User: The target is a CARDB domain-containing protein, possibly just one domain of it, and the binder is a nanobody.

Target: MAVKISGVNLSANTTANIGQAGSNGGTYTVHILNRGTSSAFVQLGVGDSSATFDTSQKLLENTSVGVNESISFSPVVAGGSDYVIGRSTVANVNMVMMGHDE

Starting nanobody: QVQLVESGGGLVQAGGSLRLSCAASGLTSDTALDGWFRQAPGKEREFVAAIIFGVITEYADSVKGRFTISRDNSKNTQYLQMNSLKPEDTAVYYCAALALAPYSPTEYETYWGQGTQVTVSS

Computed backbone of the complex, before any changes:
Amino acid sequence: MAVKISGVNLSANTTANIGQAGSNGGTYTVHILNRGTSSAFVQLGVGDSSATFDTSQKLLENTSVGVNESISFSPVVAGGSDYVIGRSTVANVNMVMMGHDE
Amino acid sequence: QVQLVESGGGLVQAGGSLRLSCAASGLTSDTALDGWFRQAPGKEREFVAAIIFGVITEYADSVKGRFTISRDNSKNTQYLQMNSLKPEDTAVYYCAALALAPYSPTEYETYWGQGTQVTVSS
Repeated sequence: MAVKISGVNLSANTTANIGQAGSNGGTYTVHILNRGTSSAFVQLGVGDSSATFDTSQKLLENTSVGVNESISFSPVVAGGSDYVIGRSTVANVNMVMMGHDE
Repeated sequence: QVQLVESGGGLVQAGGSLRLSCAASGLTSDTALDGWFRQAPGKEREFVAAIIFGVITEYADSVKGRFTISRDNSKNTQYLQMNSLKPEDTAVYYCAALALAPYSPTEYETYWGQGTQVTVSS
């Protein structure tokens, strides 16, 4: 079991990887902070394609995060080499994942 | 150039206390995560404590109630206060920071210190 830390500062309306699970998968917590200038709607998911949502594994959809507000989602369970994926309607939404690879 | 430097490690008897420091240079104070991890000989590196977004604190179950993570933004320094130390806390302690890469407005990188040895004798 290995420690995993990664994150992304999202651009508006841009799907991006927060991180990638190890070859045996892993379990993580994702923290989201809106450092933008307006309220954000965020999406969070897990999938096997880089920076591409798999609708069957979407964990958060149209979830509101106000300016300077943070939310957390746990557990995020990913299969081997899966991506943990985020998107926001506004720029400067930070998403951080921390946990462990199996 | 980003550099994290740990200090404050050493030898202490069981039940004692130590405070570790991690001074950052080449980073802004708006890191997304500040954390402490440890590695004992023959073991994998394990999570100890973190501050996320400067406000959310998390601790490993094995250290809850004994360890406290904090940060002084004016000194760009994070701290780990370790009380009621046990021999099983013996390890090399590493600080970490998750911050935007120097040439990327979107991509975070994880930076690690070199480690400081903590030895708890019985």

What is the site like?

Advisor: It is mostly beta strand, including the target's Val3, Ile5 to Asn9, His31 to Leu33, Asn94, Val96 and Met98. Numbering is sequential along each chain, not by an antibody scheme. All structures and outcomes here are computed predictions, not experimental measurements.

User: What does the substitution L100V, in CDR3, do to the interaction?

Advisor: It is predicted to loosen it. Leu100 only grazes target Asn9, and valine makes no steady contact. Binder Pro105 and Thr106 also lose their backbone hydrogen bonds to Asn9, so leucine may support the loop's shape.

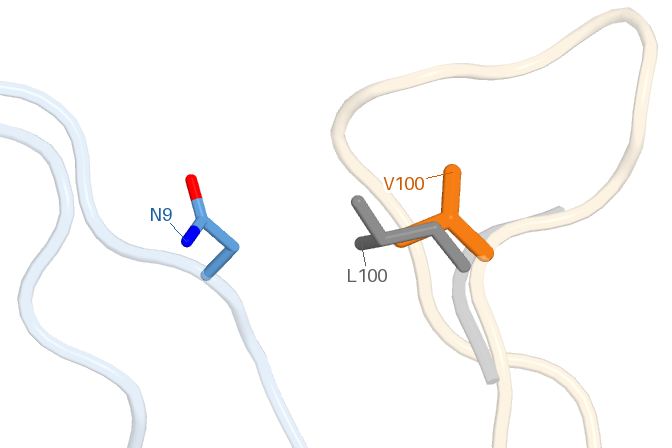
L100V near target Asn9, with the old side chain gray, the new one orange and target residues blue. In every panel, a dashed line is a polar contact in that particular model; only those that persist from model to model count as bonds in the text.

User: Say we combine F53M and Y108F. Gain, loss, or no real change?

Advisor: No real change is predicted. In CDR2, Met53 keeps phenylalanine's packing against target His31, Ile32, Leu33, Asn94 and Val96, adding a backbone hydrogen bond to Arg35. In CDR3, Phe108 still covers target Gly7 to Asn9 and packs against Asn94 instead of hydrogen bonding, suggesting the hydroxyl is dispensable.

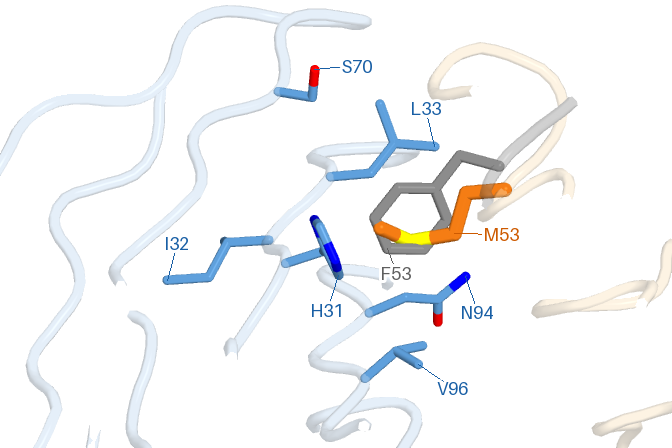
F53M with target His31, Ile32, Leu33, Asn94 and Val96.

User: Does P105D with T106V undermine what the running best does well?

Advisor: No, this mutant is predicted to keep pace. Both CDR3 positions retain backbone hydrogen bonds to target Asn9, though Val106 loses threonine's packing there. Main-chain bonding may explain the tolerance for different side chains.

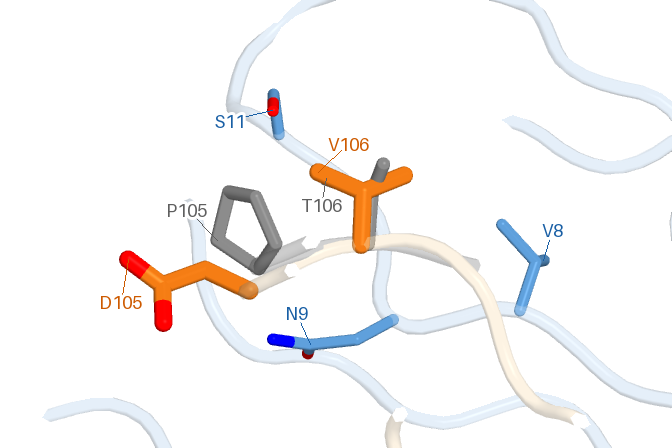
P105D and T106V with target Val8, Asn9 and Ser11.

User: Would A32Y with E58R hurt the binder's grip?

Advisor: Yes, predicted binding weakens greatly. In CDR1, Ala32 hardly reaches target Val96, while tyrosine packs there and hydrogen bonds to Asn94. But in CDR2, Arg58 loses glutamate's hydrogen bond to target His31, and binder residues 105 and 106 release Asn9. Added bulk or reversed charge could be responsible.

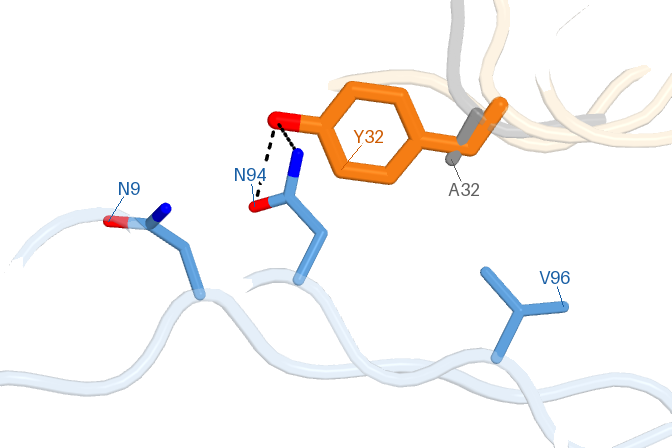
A32Y with target Asn9, Asn94 and Val96.

User: Is L100F tolerated without loss of affinity?

Advisor: No, predicted affinity falls. Phenylalanine rests against target Asn9 more fully than leucine, but binder Pro105 loses its hydrogen bond there and Thr106 its packing. Like valine, the ring may disturb the loop.

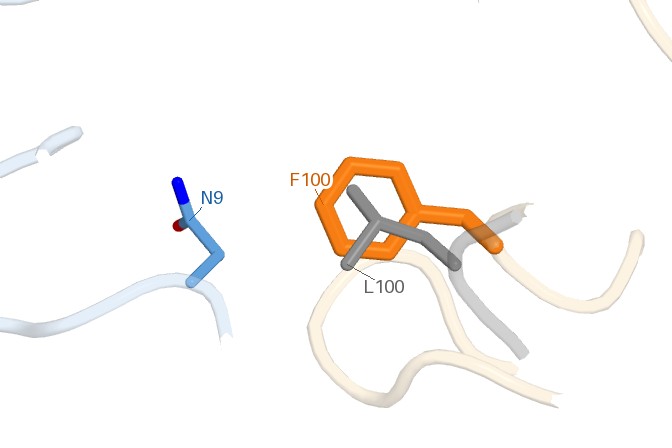
L100F beside target Asn9.

User: What do L98I and Y108S do to the interaction?

Advisor: Nothing notable; it is predicted to hold. In CDR3, Ile98 keeps target Ile5 and Ser6 but loses Val96, which binder Leu33 picks up. Ser108 trades tyrosine's broad coverage for hydrogen bonds to the target's Gly7 backbone, while binder Leu100 settles against Gly7 and Val8. This may offset the Asn9 bonds lost at binder positions 105 and 106.

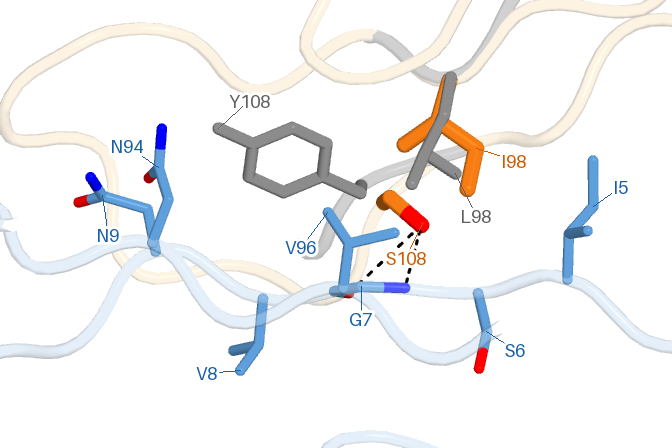
L98I and Y108S with target Ile5 to Asn9, Asn94 and Val96.

User: Suppose we introduce L33N and Y108I. Gain, loss, or no real change?

Advisor: A large predicted loss. The mutant has no reliable modelled pose, so its contacts are unknown. Polar asparagine replaces a CDR1 leucine lying against target Ile5 and Met98, and branched isoleucine replaces the ring over Gly7 to Asn9. Either could fit poorly.

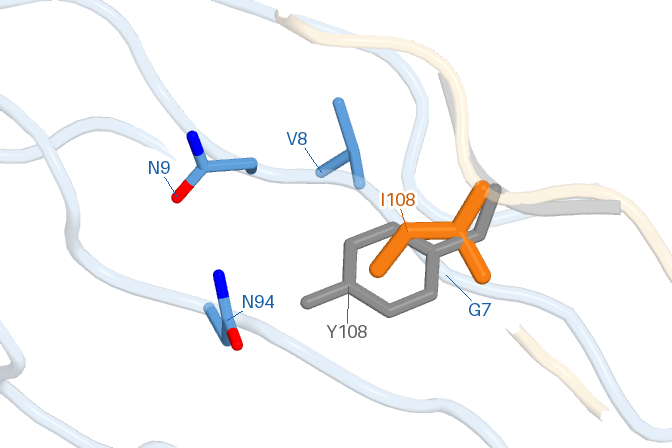
Y108I with target Gly7, Val8, Asn9 and Asn94.

User: Do F53Y and P105A undermine the running best?

Advisor: Yes, the predictions say they do. Tyr53 hydrogen bonds to target Asn94 and reaches Arg35, but leaves His31 and Ile32. Ala105 keeps the backbone bond to target Asn9. That points tentatively to the hydroxyl repositioning the ring, though neither substitution is isolated.

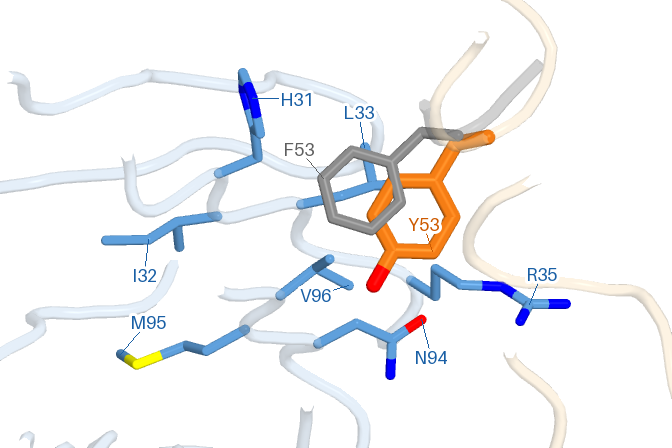
F53Y with target His31 to Leu33, Arg35, Asn94 and Val96.

User: Would L33I with F53S hurt the grip?

Advisor: Yes, predicted binding is far weaker. Binder Ile33 exchanges target Ile5 and Met98 for Val96. Ser53 retains only target Leu33, probably being too small to cover phenylalanine's patch. The hydrogen bonds from binder Glu58 to target His31 and binder Pro105 to target Asn9 also disappear.

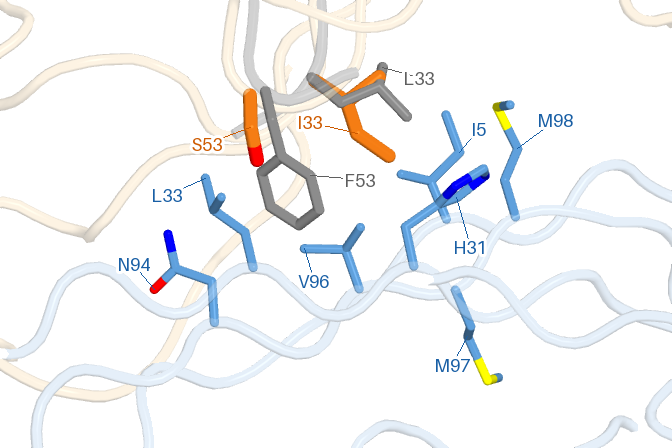
L33I and F53S with target Ile5, His31, Leu33, Asn94, Val96 and Met98.

User: Is L100F tolerated when paired with Y108H?

Advisor: No, affinity is predicted to drop. Phe100 now spreads over target Gly7 to Asn9, Asn94 and Val96. His108 gives up tyrosine's Asn94 bond, shifts toward Ser6 and bonds to the Gly7 backbone. Binder residues 105 and 106 lose Asn9, and the extra packing apparently cannot compensate.

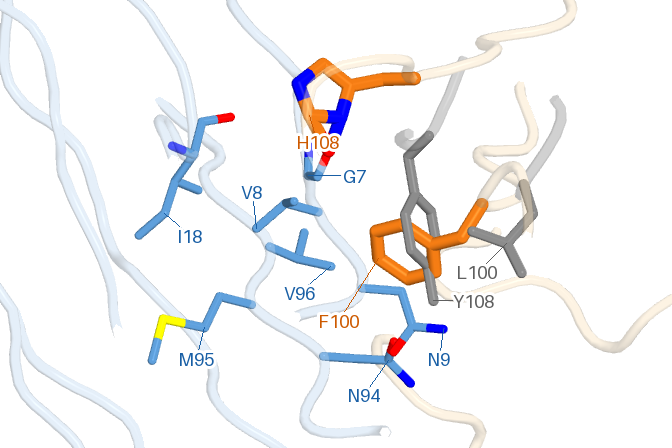
L100F and Y108H with target Gly7 to Asn9, Asn94 and Val96.

User: What do F53I and E58P do to the interaction?

Advisor: They loosen the modelled interaction. Ile53 keeps most of phenylalanine's patch, ceding target Val96 to binder Ile52. Pro58 loses the bond to target His31, and binder Leu33 and Ala50 come away from target Met98. Proline may distort the strand leaving CDR2, but the effects cannot be separated.

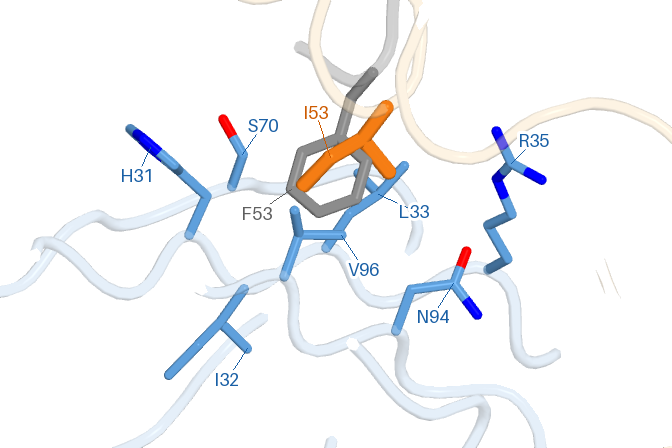
F53I with target His31 to Leu33, Asn94 and Val96.

User: Say we make T31P and P105T. Gain, loss, or no real change?

Advisor: A predicted gain, making this the running best. Binder position 31, in CDR1, has no steady target contact before or after. Thr105 keeps the backbone bond to target Asn9, while Thr106 loses its packing there. The contacts don't explain the gain; altered loop flexibility is one possibility.

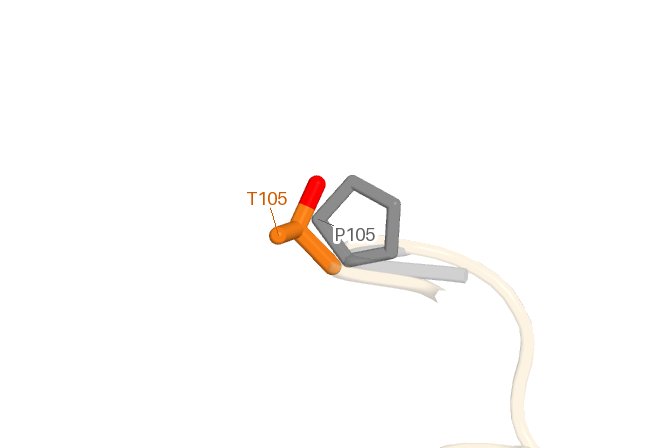
P105T, with no target residue close enough to be drawn.

User: Does Y108M undermine that running best?

Advisor: No, it is predicted to build on it, and is carried forward. Methionine keeps tyrosine's packing on target Gly7 and Val8 and replaces the Asn94 hydrogen bond with packing. Its flexible, nonpolar chain may fit this surface more closely.

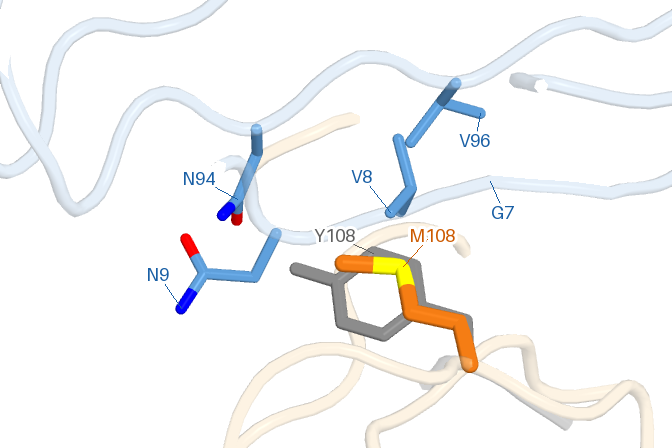
Y108M with target Gly7 to Asn9, Asn94 and Val96.

User: Would V55R with T110H hurt the grip?

Advisor: No, the predicted grip improves, and both join the running best. In CDR2, Val55 has no steady contact, whereas long, polar Arg55 hydrogen bonds to target Asn68, including its backbone, and Ser70. In CDR3, His110 preserves threonine's packing and backbone-directed bond at target Ile5. Binder Asp30 and Pro31 gain backbone bonds to target Arg35, while binder Leu33 loses Met98 and framework Phe37 loses Val3 and Ile5. Arginine is a plausible contributor, but isn't isolated.

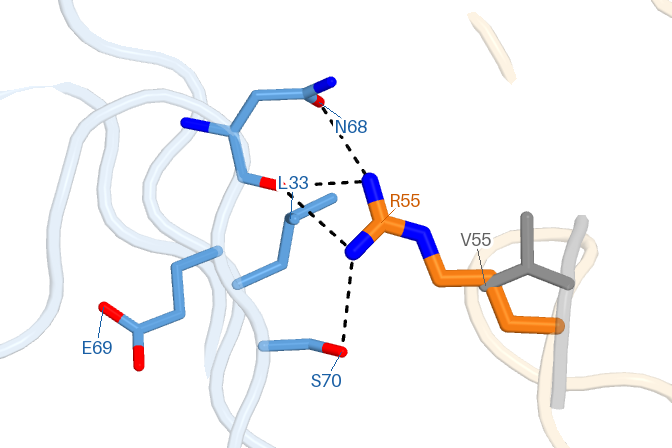
V55R with target Leu33, Asn68, Glu69 and Ser70.

User: Are D30P and M108F tolerated without loss of affinity?

Advisor: Yes, with predicted affinity about unchanged, so the running best stays. Pro30 keeps aspartate's backbone bond to target Arg35. Phe108 matches methionine's packing on target Gly7 to Asn9 and Asn94, suggesting either hydrophobic shape can serve.

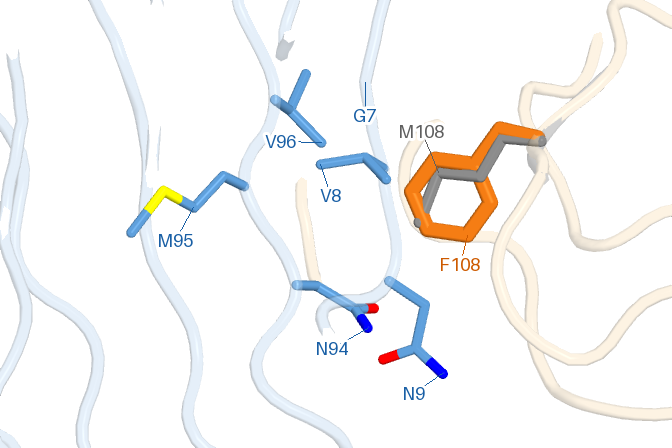
M108F with target Gly7 to Asn9, Asn94 and Val96.

User: What do M108S and H110V do to the interaction?

Advisor: They are predicted to loosen it, and the pose shifts. Ser108 swaps methionine's packing for a backbone bond with target Gly7. Val110 still touches target Ile5 but cannot hydrogen bond through its side chain. CDR1 also loses target Arg35. Serine was tolerated earlier alongside L98I, so the cost may depend on context or on position 110.

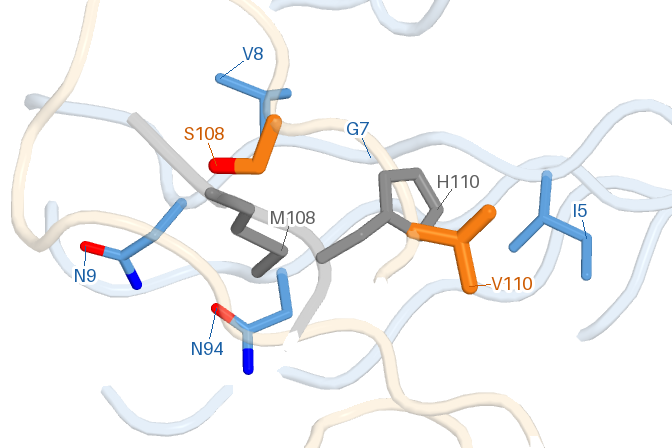
M108S and H110V with target Ile5, Gly7 to Asn9 and Asn94.

User: Suppose we add T106A to the running best. Gain, loss, or no real change?

Advisor: No real change is expected, and it isn't carried forward. Alanine loses the packing that threonine makes on target Asn9 in this design, but keeps the backbone bond. The side chain seems to contribute little.

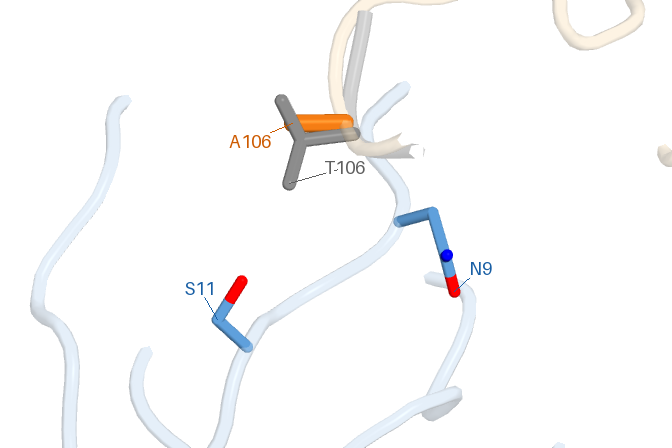
T106A with target Asn9 and Ser11.

User: Do I52E and R55L undermine the running best?

Advisor: Yes, severely, according to the predictions. In CDR2, Glu52 keeps isoleucine's packing on target His31 and adds a hydrogen bond, but Leu55 loses arginine's bonds to target Asn68 and Ser70. That loss, or a charge placed near hydrophobic residues, could explain the fall.

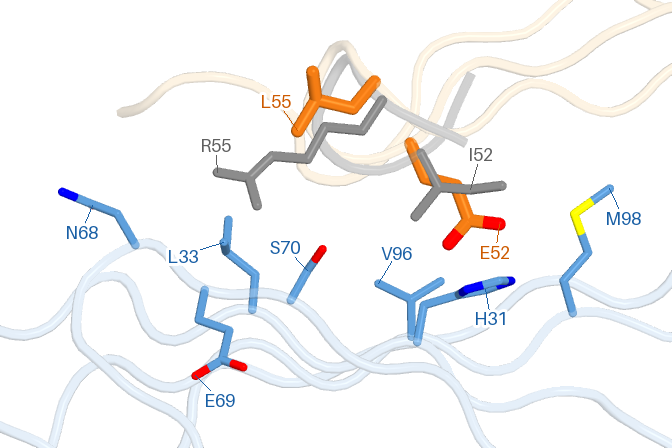
I52E and R55L with target His31, Leu33, Asn68 to Ser70, Val96 and Met98.

User: Which design is best overall?

Advisor: The one carrying T31P, V55R, P105T, Y108M and T110H. It is predicted to bind far better than the start, with a confidently modelled interface.

Final nanobody: QVQLVESGGGLVQAGGSLRLSCAASGLTSDPALDGWFRQAPGKEREFVAAIIFGRITEYADSVKGRFTISRDNSKNTQYLQMNSLKPEDTAVYYCAALALAPYSTTEMEHYWGQGTQVTVSS

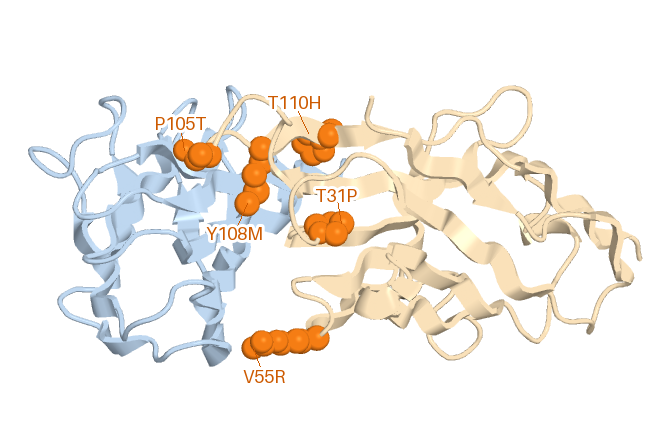
The final complex, with the target pale blue, the binder pale orange and side chains that differ from the start as orange spheres.

User: What does this target want from a binder?

Advisor: The predictions favor hydrophobic coverage bordered by hydrogen bonds. Binder position 53 suits phenylalanine, or apparently methionine, over target His31 to Leu33, Asn94 and Val96. Position 108 suits methionine or phenylalanine over target Gly7 to Asn9 and Asn94. Binder Leu33, Phe47, Ala50 and Leu98 supply nonpolar contact around target Val3, Ile5, Val96 and Met98.

At the edges, they favor Arg55 reaching target Asn68 and Ser70, and a hydrogen-bonding side chain such as His110 beside the target's Ile5 backbone. Binder positions 30 and 31 hold target Arg35, and 105 and 106 hold Asn9, through their backbones. Side chains seem freer there, though the best design has Pro31 and Thr105.

They disfavor replacing binder Leu100 with valine or phenylalanine. Mutants changing binder Ala32, Leu33, Ile52 or Glu58, or putting serine, tyrosine or isoleucine at 53, also fare worse, though always as paired substitutions, so those cautions are less certain.